# A nanobody at the surface of TraK

The starting design is a 121-residue nanobody that sets all three CDRs and part of its framework against the conjugal transfer protein TraK from Caballeronia, or possibly one domain of it.

Target sequence: MEKMSLSQRIAAQVLAESTGPSGAVNRATFLGIQSEVQRAIEEGWSILAIHRALQDSGVISFGYQAFRRYVKALIIDKNLAGIRTNQR

Starting nanobody: QVQLQESGGGLVQAGGSLRLSCAASGRGFLPVRMGWYRQAPGKERELVATITLYGSTNYADSVRGRFTIARDNAKNTVYLQMNSLNPEDTAVYYCNALAINSDTLDKYHYWGQGTQVTVSS

Structure prediction before any mutation:
């Protein structure tokens, strides 16, 4: 019966209304393409090249520095937090 | 900086199996792609198999169906199961990682020291 978390419901509403703070809209847009961005990183593309392609195609409107922050927070740091490591 | 520690090489008879392991260590780096290359004496280093953090795999034609690459992301470790080995698989096997620095987002290739696999007829 439970379908969406509160966070998911808020993100969906912000996207639907296009009236939320621009940062919330940008974050929701990034979350929608996160897996594609991660695959491009894994294939070896630079973060700059990925941003340029997404911006030029109109998929995102926000600048490179915001994109880098989303990549770091939502892909890189998230995956690092999930690693249990035998590092010394 | 990322360090790669290989293990599991050795001598095996044709038709046998070996399992290679490679553990990546290093703070502040995320290995987004890991894999194995090999180099036989007098030959160029060649790709054997890769696996991404997302789970996509790629294999050289010469090993497809005989070798399986797998990854434990929690341990940052990649494995190569090598079955139906033949003498032409004899080589030094090198672990490779494409890793991203979590602060700068720069990407670097890292290589292990290599582990010898020898398949006797």
């Amino acid at each position: 019966m439970e379908k969406m978390s509160l966070s998911q419901r808020i993100a969906a509403q912000v996207l639907a209304e296009s009236t939320g703070p621009s940062g919330a809209v940008n974050r929701a847009t990034f979350l929608g393409i996160q897996s594609e961005v991660q695959r491009a990183i894994e294939e070896g593309w630079s973060i700059l090249a990925i941003h340029r392609a997404l911006q030029d195609s109109g998929v995102i409107s926000f600048g490179y520095q915001a994109f880098r922050r989303y990549v770091k927070a939502l892909i890189i740091d998230k995956n690092l937090a999930g690693i249990r490591t035998n590092q010394r | 900086q990322v360090q790669l520690q290989e293990s599991g090489g050795g001598l095996v008879q044709a038709g046998g199996s070996l399992r290679l392991s490679c553990a990546a260590s290093g703070r502040g780096f995320l290995p987004v792609r890991m894999g194995w290359y090999r180099q036989a004496p007098g030959k160029e280093r060649e790709l054997v198999a890769t696996i991404t953090l997302y789970g996509s795999t790629n294999y050289a034609d010469s090993v497809r169906g005989r070798f399986t690459i797998a990854r434990d992301n929690a341990k940052n470790t990649v494995y190569l199961q090598m079955n139906s080995l033949n003498p032409e698989d004899t080589a030094v096997y090198y672990c490779n990682a494409l890793a991203i620095n979590s602060d700068t987002l720069d990407k670097y290739h890292y290589w292990g020291q290599g582990t010898q696999v020898t398949v006797s007829s």

Numbering runs sequentially along each chain and follows no antibody scheme. Nothing described here has been made or tested, so structures and binding effects alike are predictions.

In CDR1, binder L30 lies against target I76, N79 and L80, and binder V32 against target I41 and E42. Binder R33 and the CDR2 residues T52, L53 and Y54 all form hydrogen bonds with target E42. CDR3 reaches from target I76 past K72 and R68 to the loop containing G44 and W45. From the framework, binder A74 makes a backbone hydrogen bond with target R84, and binder N76 touches target I83.

All substitutions are in the binder. Each mutant is built on and compared with the current lead, initially the starting design, and its substitutions carry forward only if it takes the lead.

## Nonpolar contacts across the CDRs

L30T+S102D brings a large predicted loss. Threonine shortens the side chain that meets target I76, N79 and L80, while aspartate adds charge where binder S102 bonds through its backbone to target K72. The mutant has no reliable binding pose, and the two effects cannot be separated.

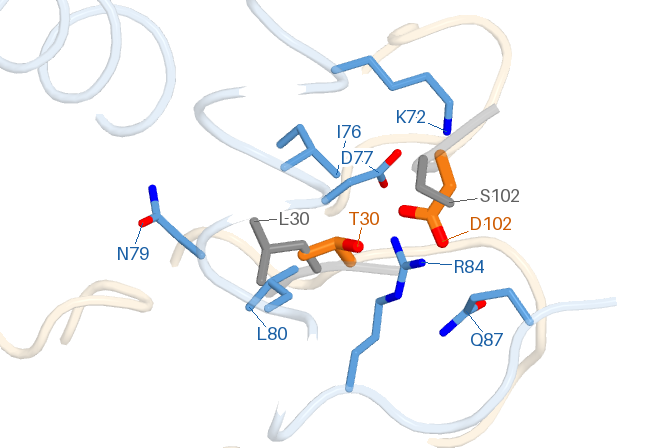
L30T and S102D near target K72, I76, N79 and L80, with old side chains gray, new ones orange and target residues blue. Dashes in these pictures mark polar contacts in a single prediction; only those that persist from model to model count as bonds in the text.

With Y54W+L105D, predicted affinity falls sharply and the binder's placement becomes uncertain. Tryptophan enlarges the CDR2 ring beside target S35 and R39. Aspartate replaces a leucine that rests against target I47, R68 and K72. Although the latter two are basic, their long carbon stems may suit a nonpolar neighbour better than an acid.

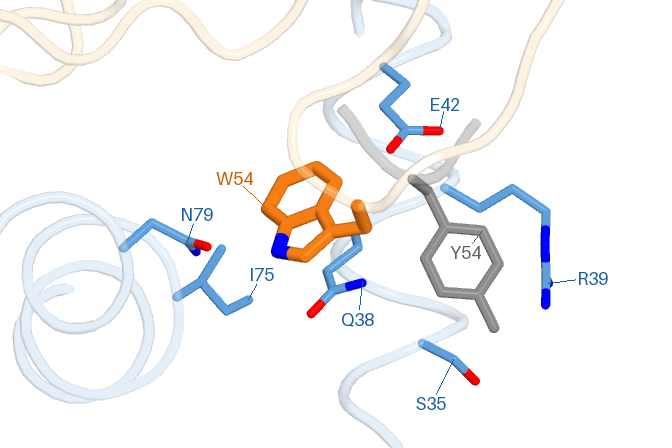
Y54W among target S35, Q38, R39 and E42.

L30F+L98N is predicted to be very harmful, leaving no dependable model of the complex. Binder L98 only grazes target I41, E42 and G44, so asparagine has little direct contact to remove. Phenylalanine keeps position 30 hydrophobic, but its rigid ring may fit poorly beside target I76 and L80.

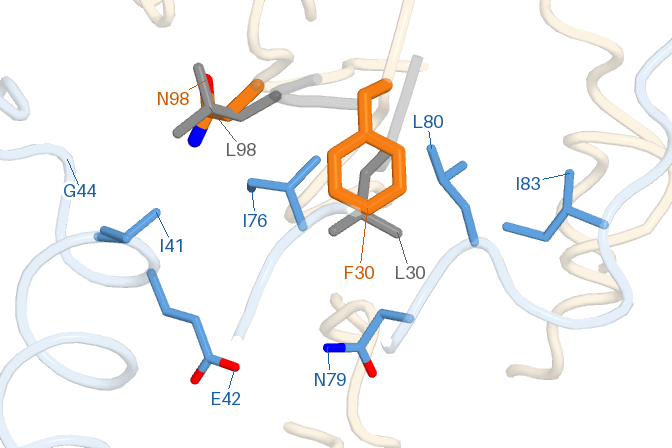
L30F and L98N with target I41, E42, G44, I76 and L80.

The predicted effect of V32A+L53F is negative. Alanine trims the side chain touching target I41 and E42, and phenylalanine enlarges the one against target N79. A gap at one site or crowding at the other is plausible, but the pose is too uncertain to tell.

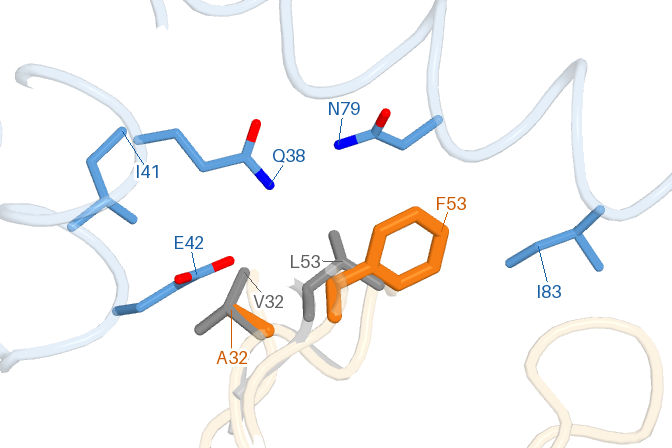
V32A and L53F beside target I41, E42 and N79.

I100L alone causes a steep fall in predicted affinity. Binder I100 in CDR3 contacts target I76, and with leucine no convincing complex emerges. Because the two side chains are isomers, the likely cause is shape: isoleucine branches at the beta carbon and leucine one carbon further out, which could alter both the fit and the loop's conformation. The starting design remains the current lead.

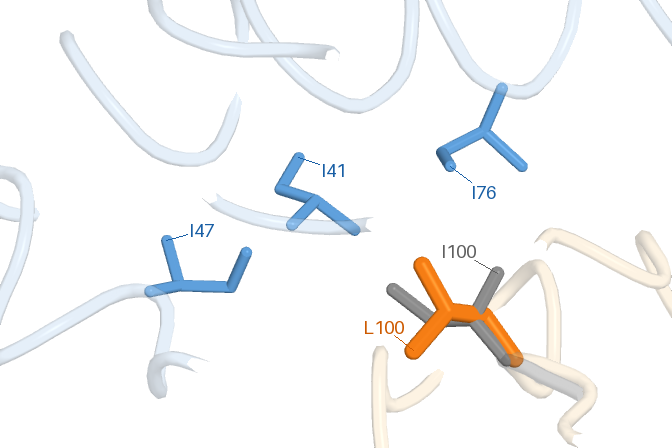
I100L facing target I41, I47 and I76.

## CDR1 and its neighbouring loops

For L30F+D103P, the predicted loss is large and the pose unresolved. Besides placing a ring against the target's I76 and L80 patch, this mutant removes the salt bridge from binder D103 to target K72. Proline also restricts the backbone and may reshape CDR3.

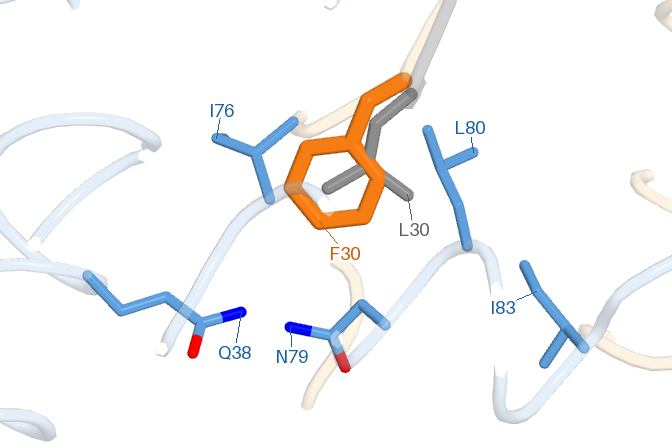
L30F near target I76, N79, L80 and I83.

G26N+V32N has a strongly negative predicted effect, with no trustworthy docking arrangement. Binder G26 has no stable contact with the target, though glycine may give CDR1 useful flexibility. At position 32, an amide replaces the nonpolar group next to target I41, where it could be hard to satisfy with hydrogen bonds.

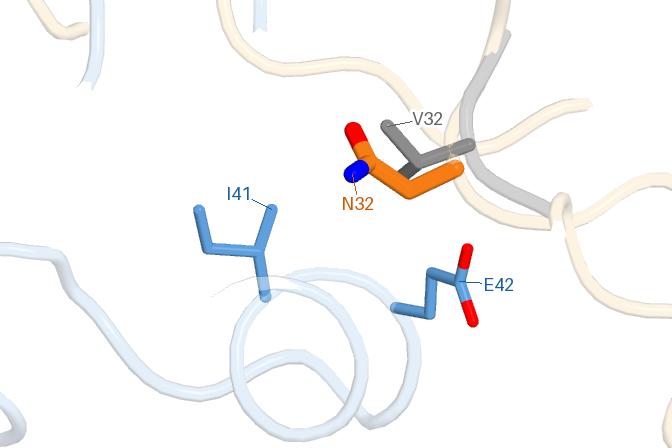
V32N superimposed on the earlier design's pose, beside target I41 and E42.

Predicted affinity drops far below that of the current lead with L30F+L53R. The two original leucines both touch target N79, and both replacements are bulkier. Arginine could in principle pair with nearby target E42, but no credible pose supports such a bond.

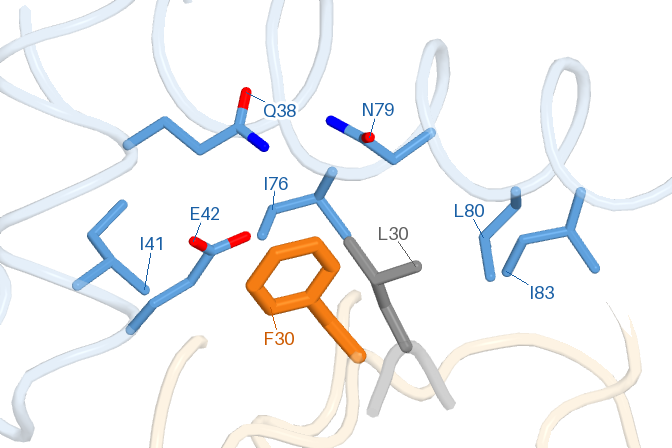
L30F with target E42, I76, N79 and L80 among the surrounding residues.

L30S+T104E is predicted to do severe harm, and its binding mode is undetermined. Serine gives up most of the nonpolar surface that binder L30 offers target I76 and L80. Binder T104 bonds to target R68 through its backbone, so adding an opposite charge on the side chain need not help.

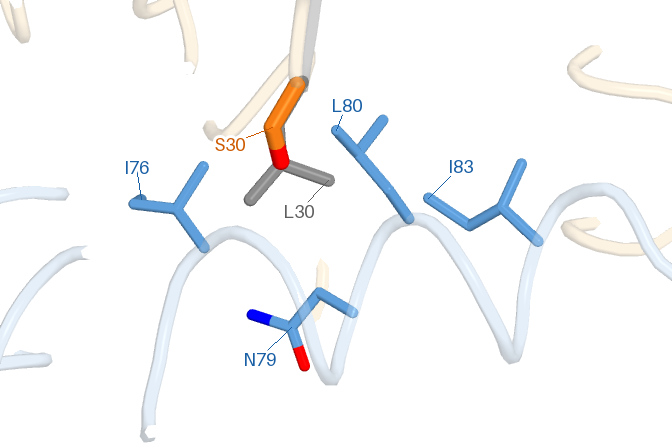
L30S opposite target I76, N79, L80 and I83.

R33Y+I100V gives a predicted loss. Valine preserves the contact with target I76, whereas tyrosine merely brushes target E42 and lacks arginine's hydrogen bond to that residue's backbone. Binder K107 also loses its close contact with target G44. These changes cast suspicion on R33Y without isolating it.

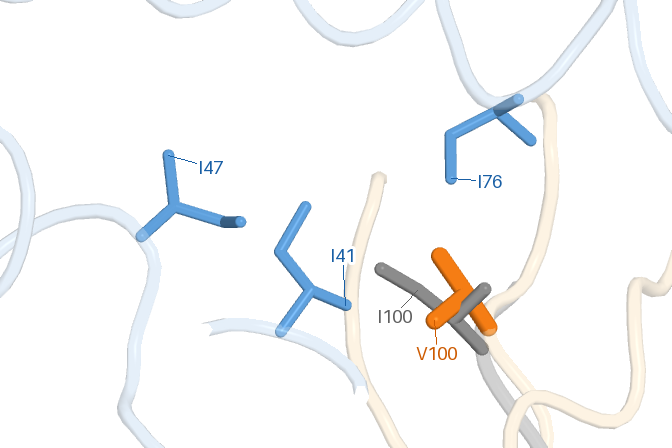
I100V alongside target I41, I47 and I76.

With L30R+S102F, the predicted effect is heavily negative and no settled pose remains. Arginine brings charge to the largely nonpolar site at target I76 and L80, and phenylalanine adds bulk where a small serine approaches target K72. Smaller, aromatic and charged replacements for binder L30 have now all accompanied large predicted losses, though always with a second substitution. The current lead is still the starting design.

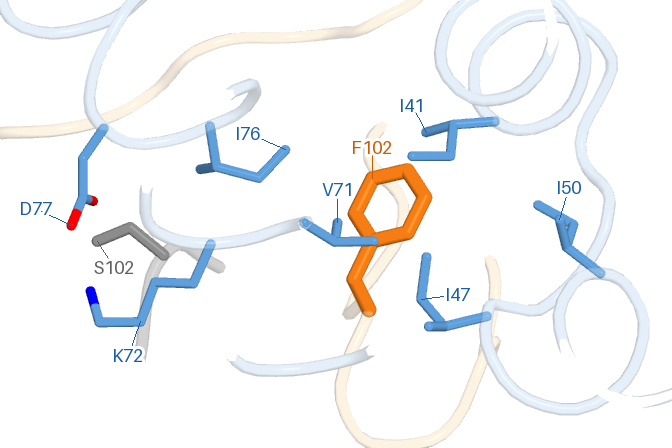
S102F overlaid on the earlier design's pose, near target I47, V71, K72 and I76.

## CDR2 and the helix bearing target E42

G26D+Y54W leaves predicted affinity essentially unchanged, and neither substitution is kept. Aspartate, like the glycine before it, makes no lasting target contact. Tryptophan lies against target Q38, E42 and I75, giving up tyrosine's contacts with target S35 and R39 and its backbone bond to E42. Binder D103 gains a backbone bond to target R68, while binder V32 loses contact with target E42. Since tryptophan is tolerated here, L105D is the likelier cause of the earlier Y54W+L105D loss.

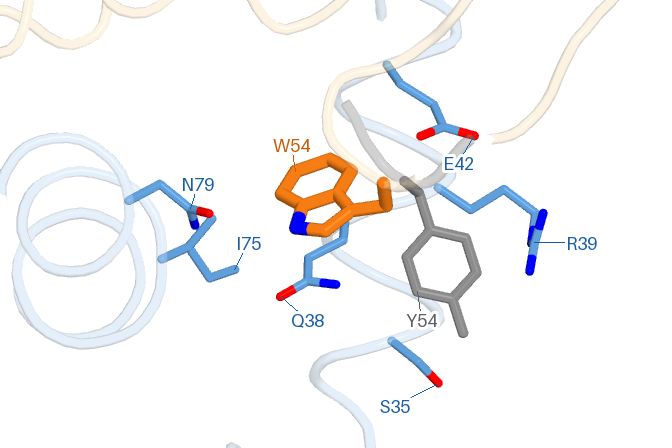
Y54W with target S35, Q38, R39, E42 and I75.

R27N+T52Y is predicted to be harmless, but does not displace the current lead. Position 27 goes from no steady contact to a faint one with target Q87. Tyrosine forfeits threonine's hydrogen bond to target E42 and instead leans on target E42 and E43, while binder K107 loses its close contact with target G44. The broader surface of the ring may offset what is lost.

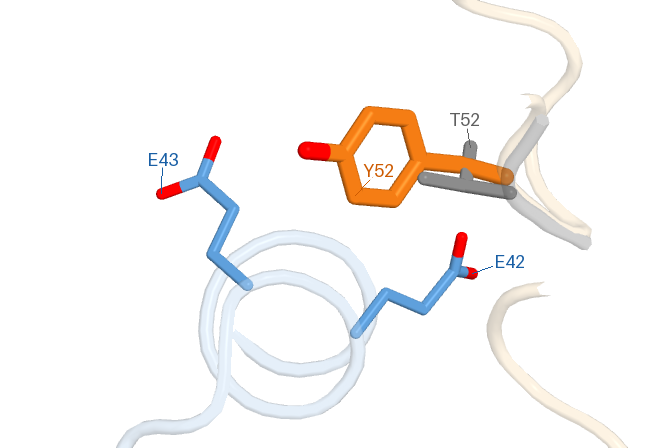
T52Y next to target E42 and E43.

L53F+I100P produces a large predicted loss, without a pose firm enough to interpret. The ring replaces a leucine that touches target N79 and bonds through its backbone to target E42. Proline removes the beta-branched side chain facing target I76 and constrains CDR3, so either substitution could be responsible.

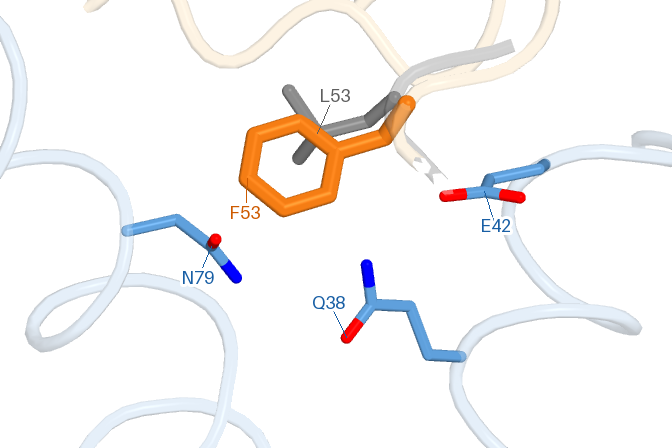
L53F placed on the earlier design's pose, near target Q38, E42 and N79.

## The surface from target Q38 to I47

With I100V+K107Y, predicted affinity rises, and this mutant becomes the current lead. Valine retains beta branching and the contact with target I76. Binder K107 bonds to the backbones of target I41, G44 and W45 but lies closely against only G44. Tyrosine keeps a bond to the W45 backbone and spreads over target I41, G44, W45 and I47. That wider, more nonpolar contact is the likely source of the gain, although K107Y is not examined alone.

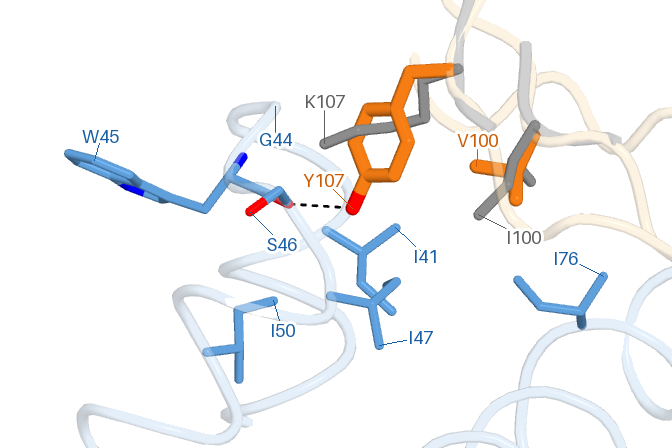
I100V and K107Y against target I41, G44, W45, I47 and I76.

Y54N+L98F yields a predicted gain, and both substitutions join the current lead. Asparagine loses tyrosine's backbone bond to target E42 and only skims target Q38 and E42. Phenylalanine, however, settles against target G44, which leucine scarcely reached, and binder Y107 extends its contact to target S46. Glycine's lack of a side chain lets a flat ring approach closely, which may explain the result, but the credit cannot be divided.

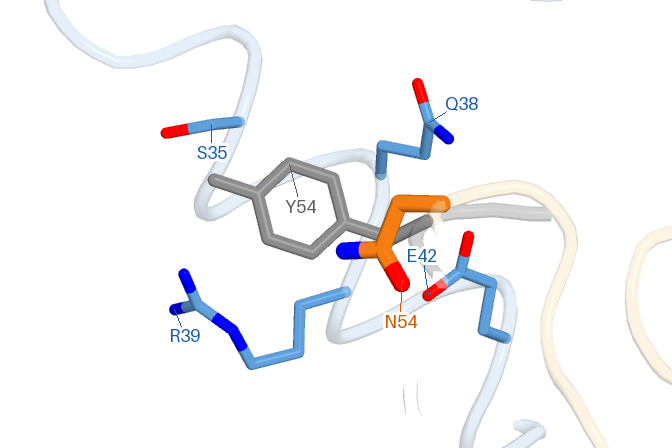
Y54N beside target S35, Q38, R39 and E42.

R33N+T104V is predicted to be highly harmful and is discarded. Asparagine still bonds to the backbone of target E42, and valine keeps the backbone bond to target R68, so the contacts do not explain the loss. The removal of arginine's positive charge near target E42 and E43 is one possibility, and the removal of threonine's hydroxyl is another.

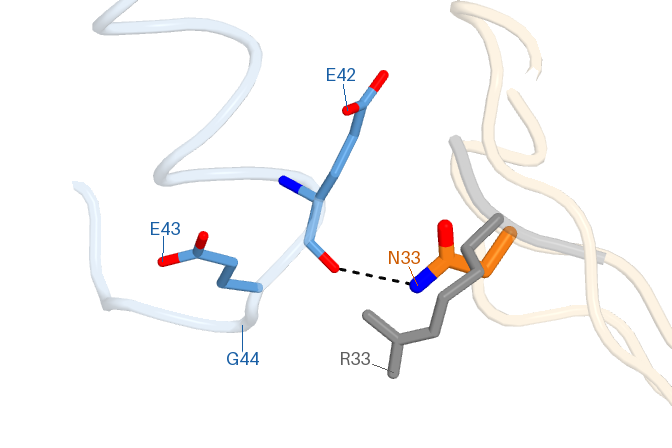
R33N near target E42, E43 and G44.

For L105N+Y107L, predicted affinity falls steeply and the complex cannot be modelled reliably, so the current lead stands. Asparagine makes position 105 polar where leucine meets target I47, R68 and K72. Leucine at position 107 lacks the ring and hydroxyl of the tyrosine that covers the target's G44 to S46 loop. Both original residues touch target I47, so that region may be doubly weakened.

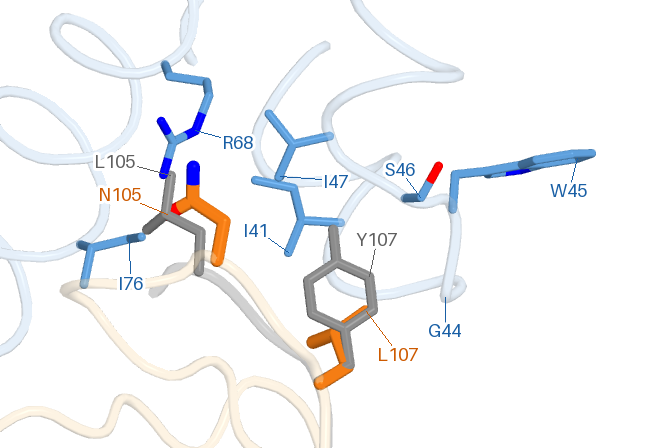
L105N and Y107L around target I41, G44, W45, I47 and R68.

N54S is predicted to be helpful and enters the current lead. Where asparagine hardly engages target Q38 and E42, serine restores the backbone hydrogen bond to E42 and adds a side-chain bond to it. The gain belongs to this substitution alone, probably because a short hydroxyl donor sits well beside the glutamate.

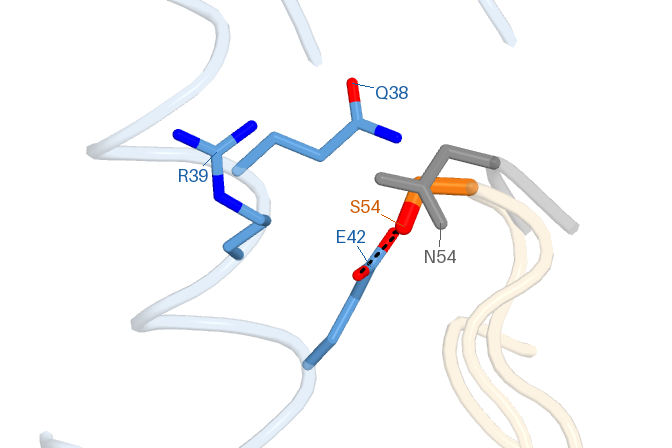
N54S with target Q38, R39 and E42.

## The assembled complex

The best design overall carries Y54S+L98F+I100V+K107Y. Its predicted affinity is far above that of the starting design, and its interface is modelled with confidence.

Final nanobody: QVQLQESGGGLVQAGGSLRLSCAASGRGFLPVRMGWYRQAPGKERELVATITLSGSTNYADSVRGRFTIARDNAKNTVYLQMNSLNPEDTAVYYCNAFAVNSDTLDYYHYWGQGTQVTVSS

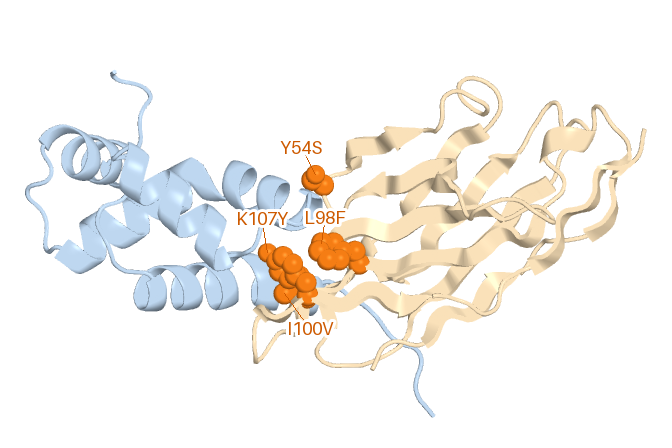
The whole final complex, with the target pale blue, the binder pale orange and side chains that differ from the start as orange spheres.

## What TraK wants from a binder

The predictions favor hydrogen-bonding partners around target E42, supplied by binder R33, T52 and S54, with nonpolar V32 alongside. Positions 52 and 54 can also accommodate large rings, though without a predicted gain over the start. Over the target's G44 to S46 loop, the favored residues are aromatic: binder F98 against G44, and binder Y107 spanning target I41 to I47 while bonding to the W45 backbone.

Around target I76, N79 and L80, the predictions favor aliphatic side chains of particular shape, with leucine at binder positions 30 and 53 and beta-branched valine or isoleucine at 100. Near target I47, R68 and K72, they favor binder L105, supported by backbone bonds from binder S102 and T104. The framework contacts of binder A74 and N76 persist but are never varied.

The clearest substitution to avoid is I100L. Evidence from paired substitutions also argues against replacing binder L30 or R33, shrinking V32 or making it polar, enlarging L53, putting a polar residue at 105, or introducing proline at 100 or 103.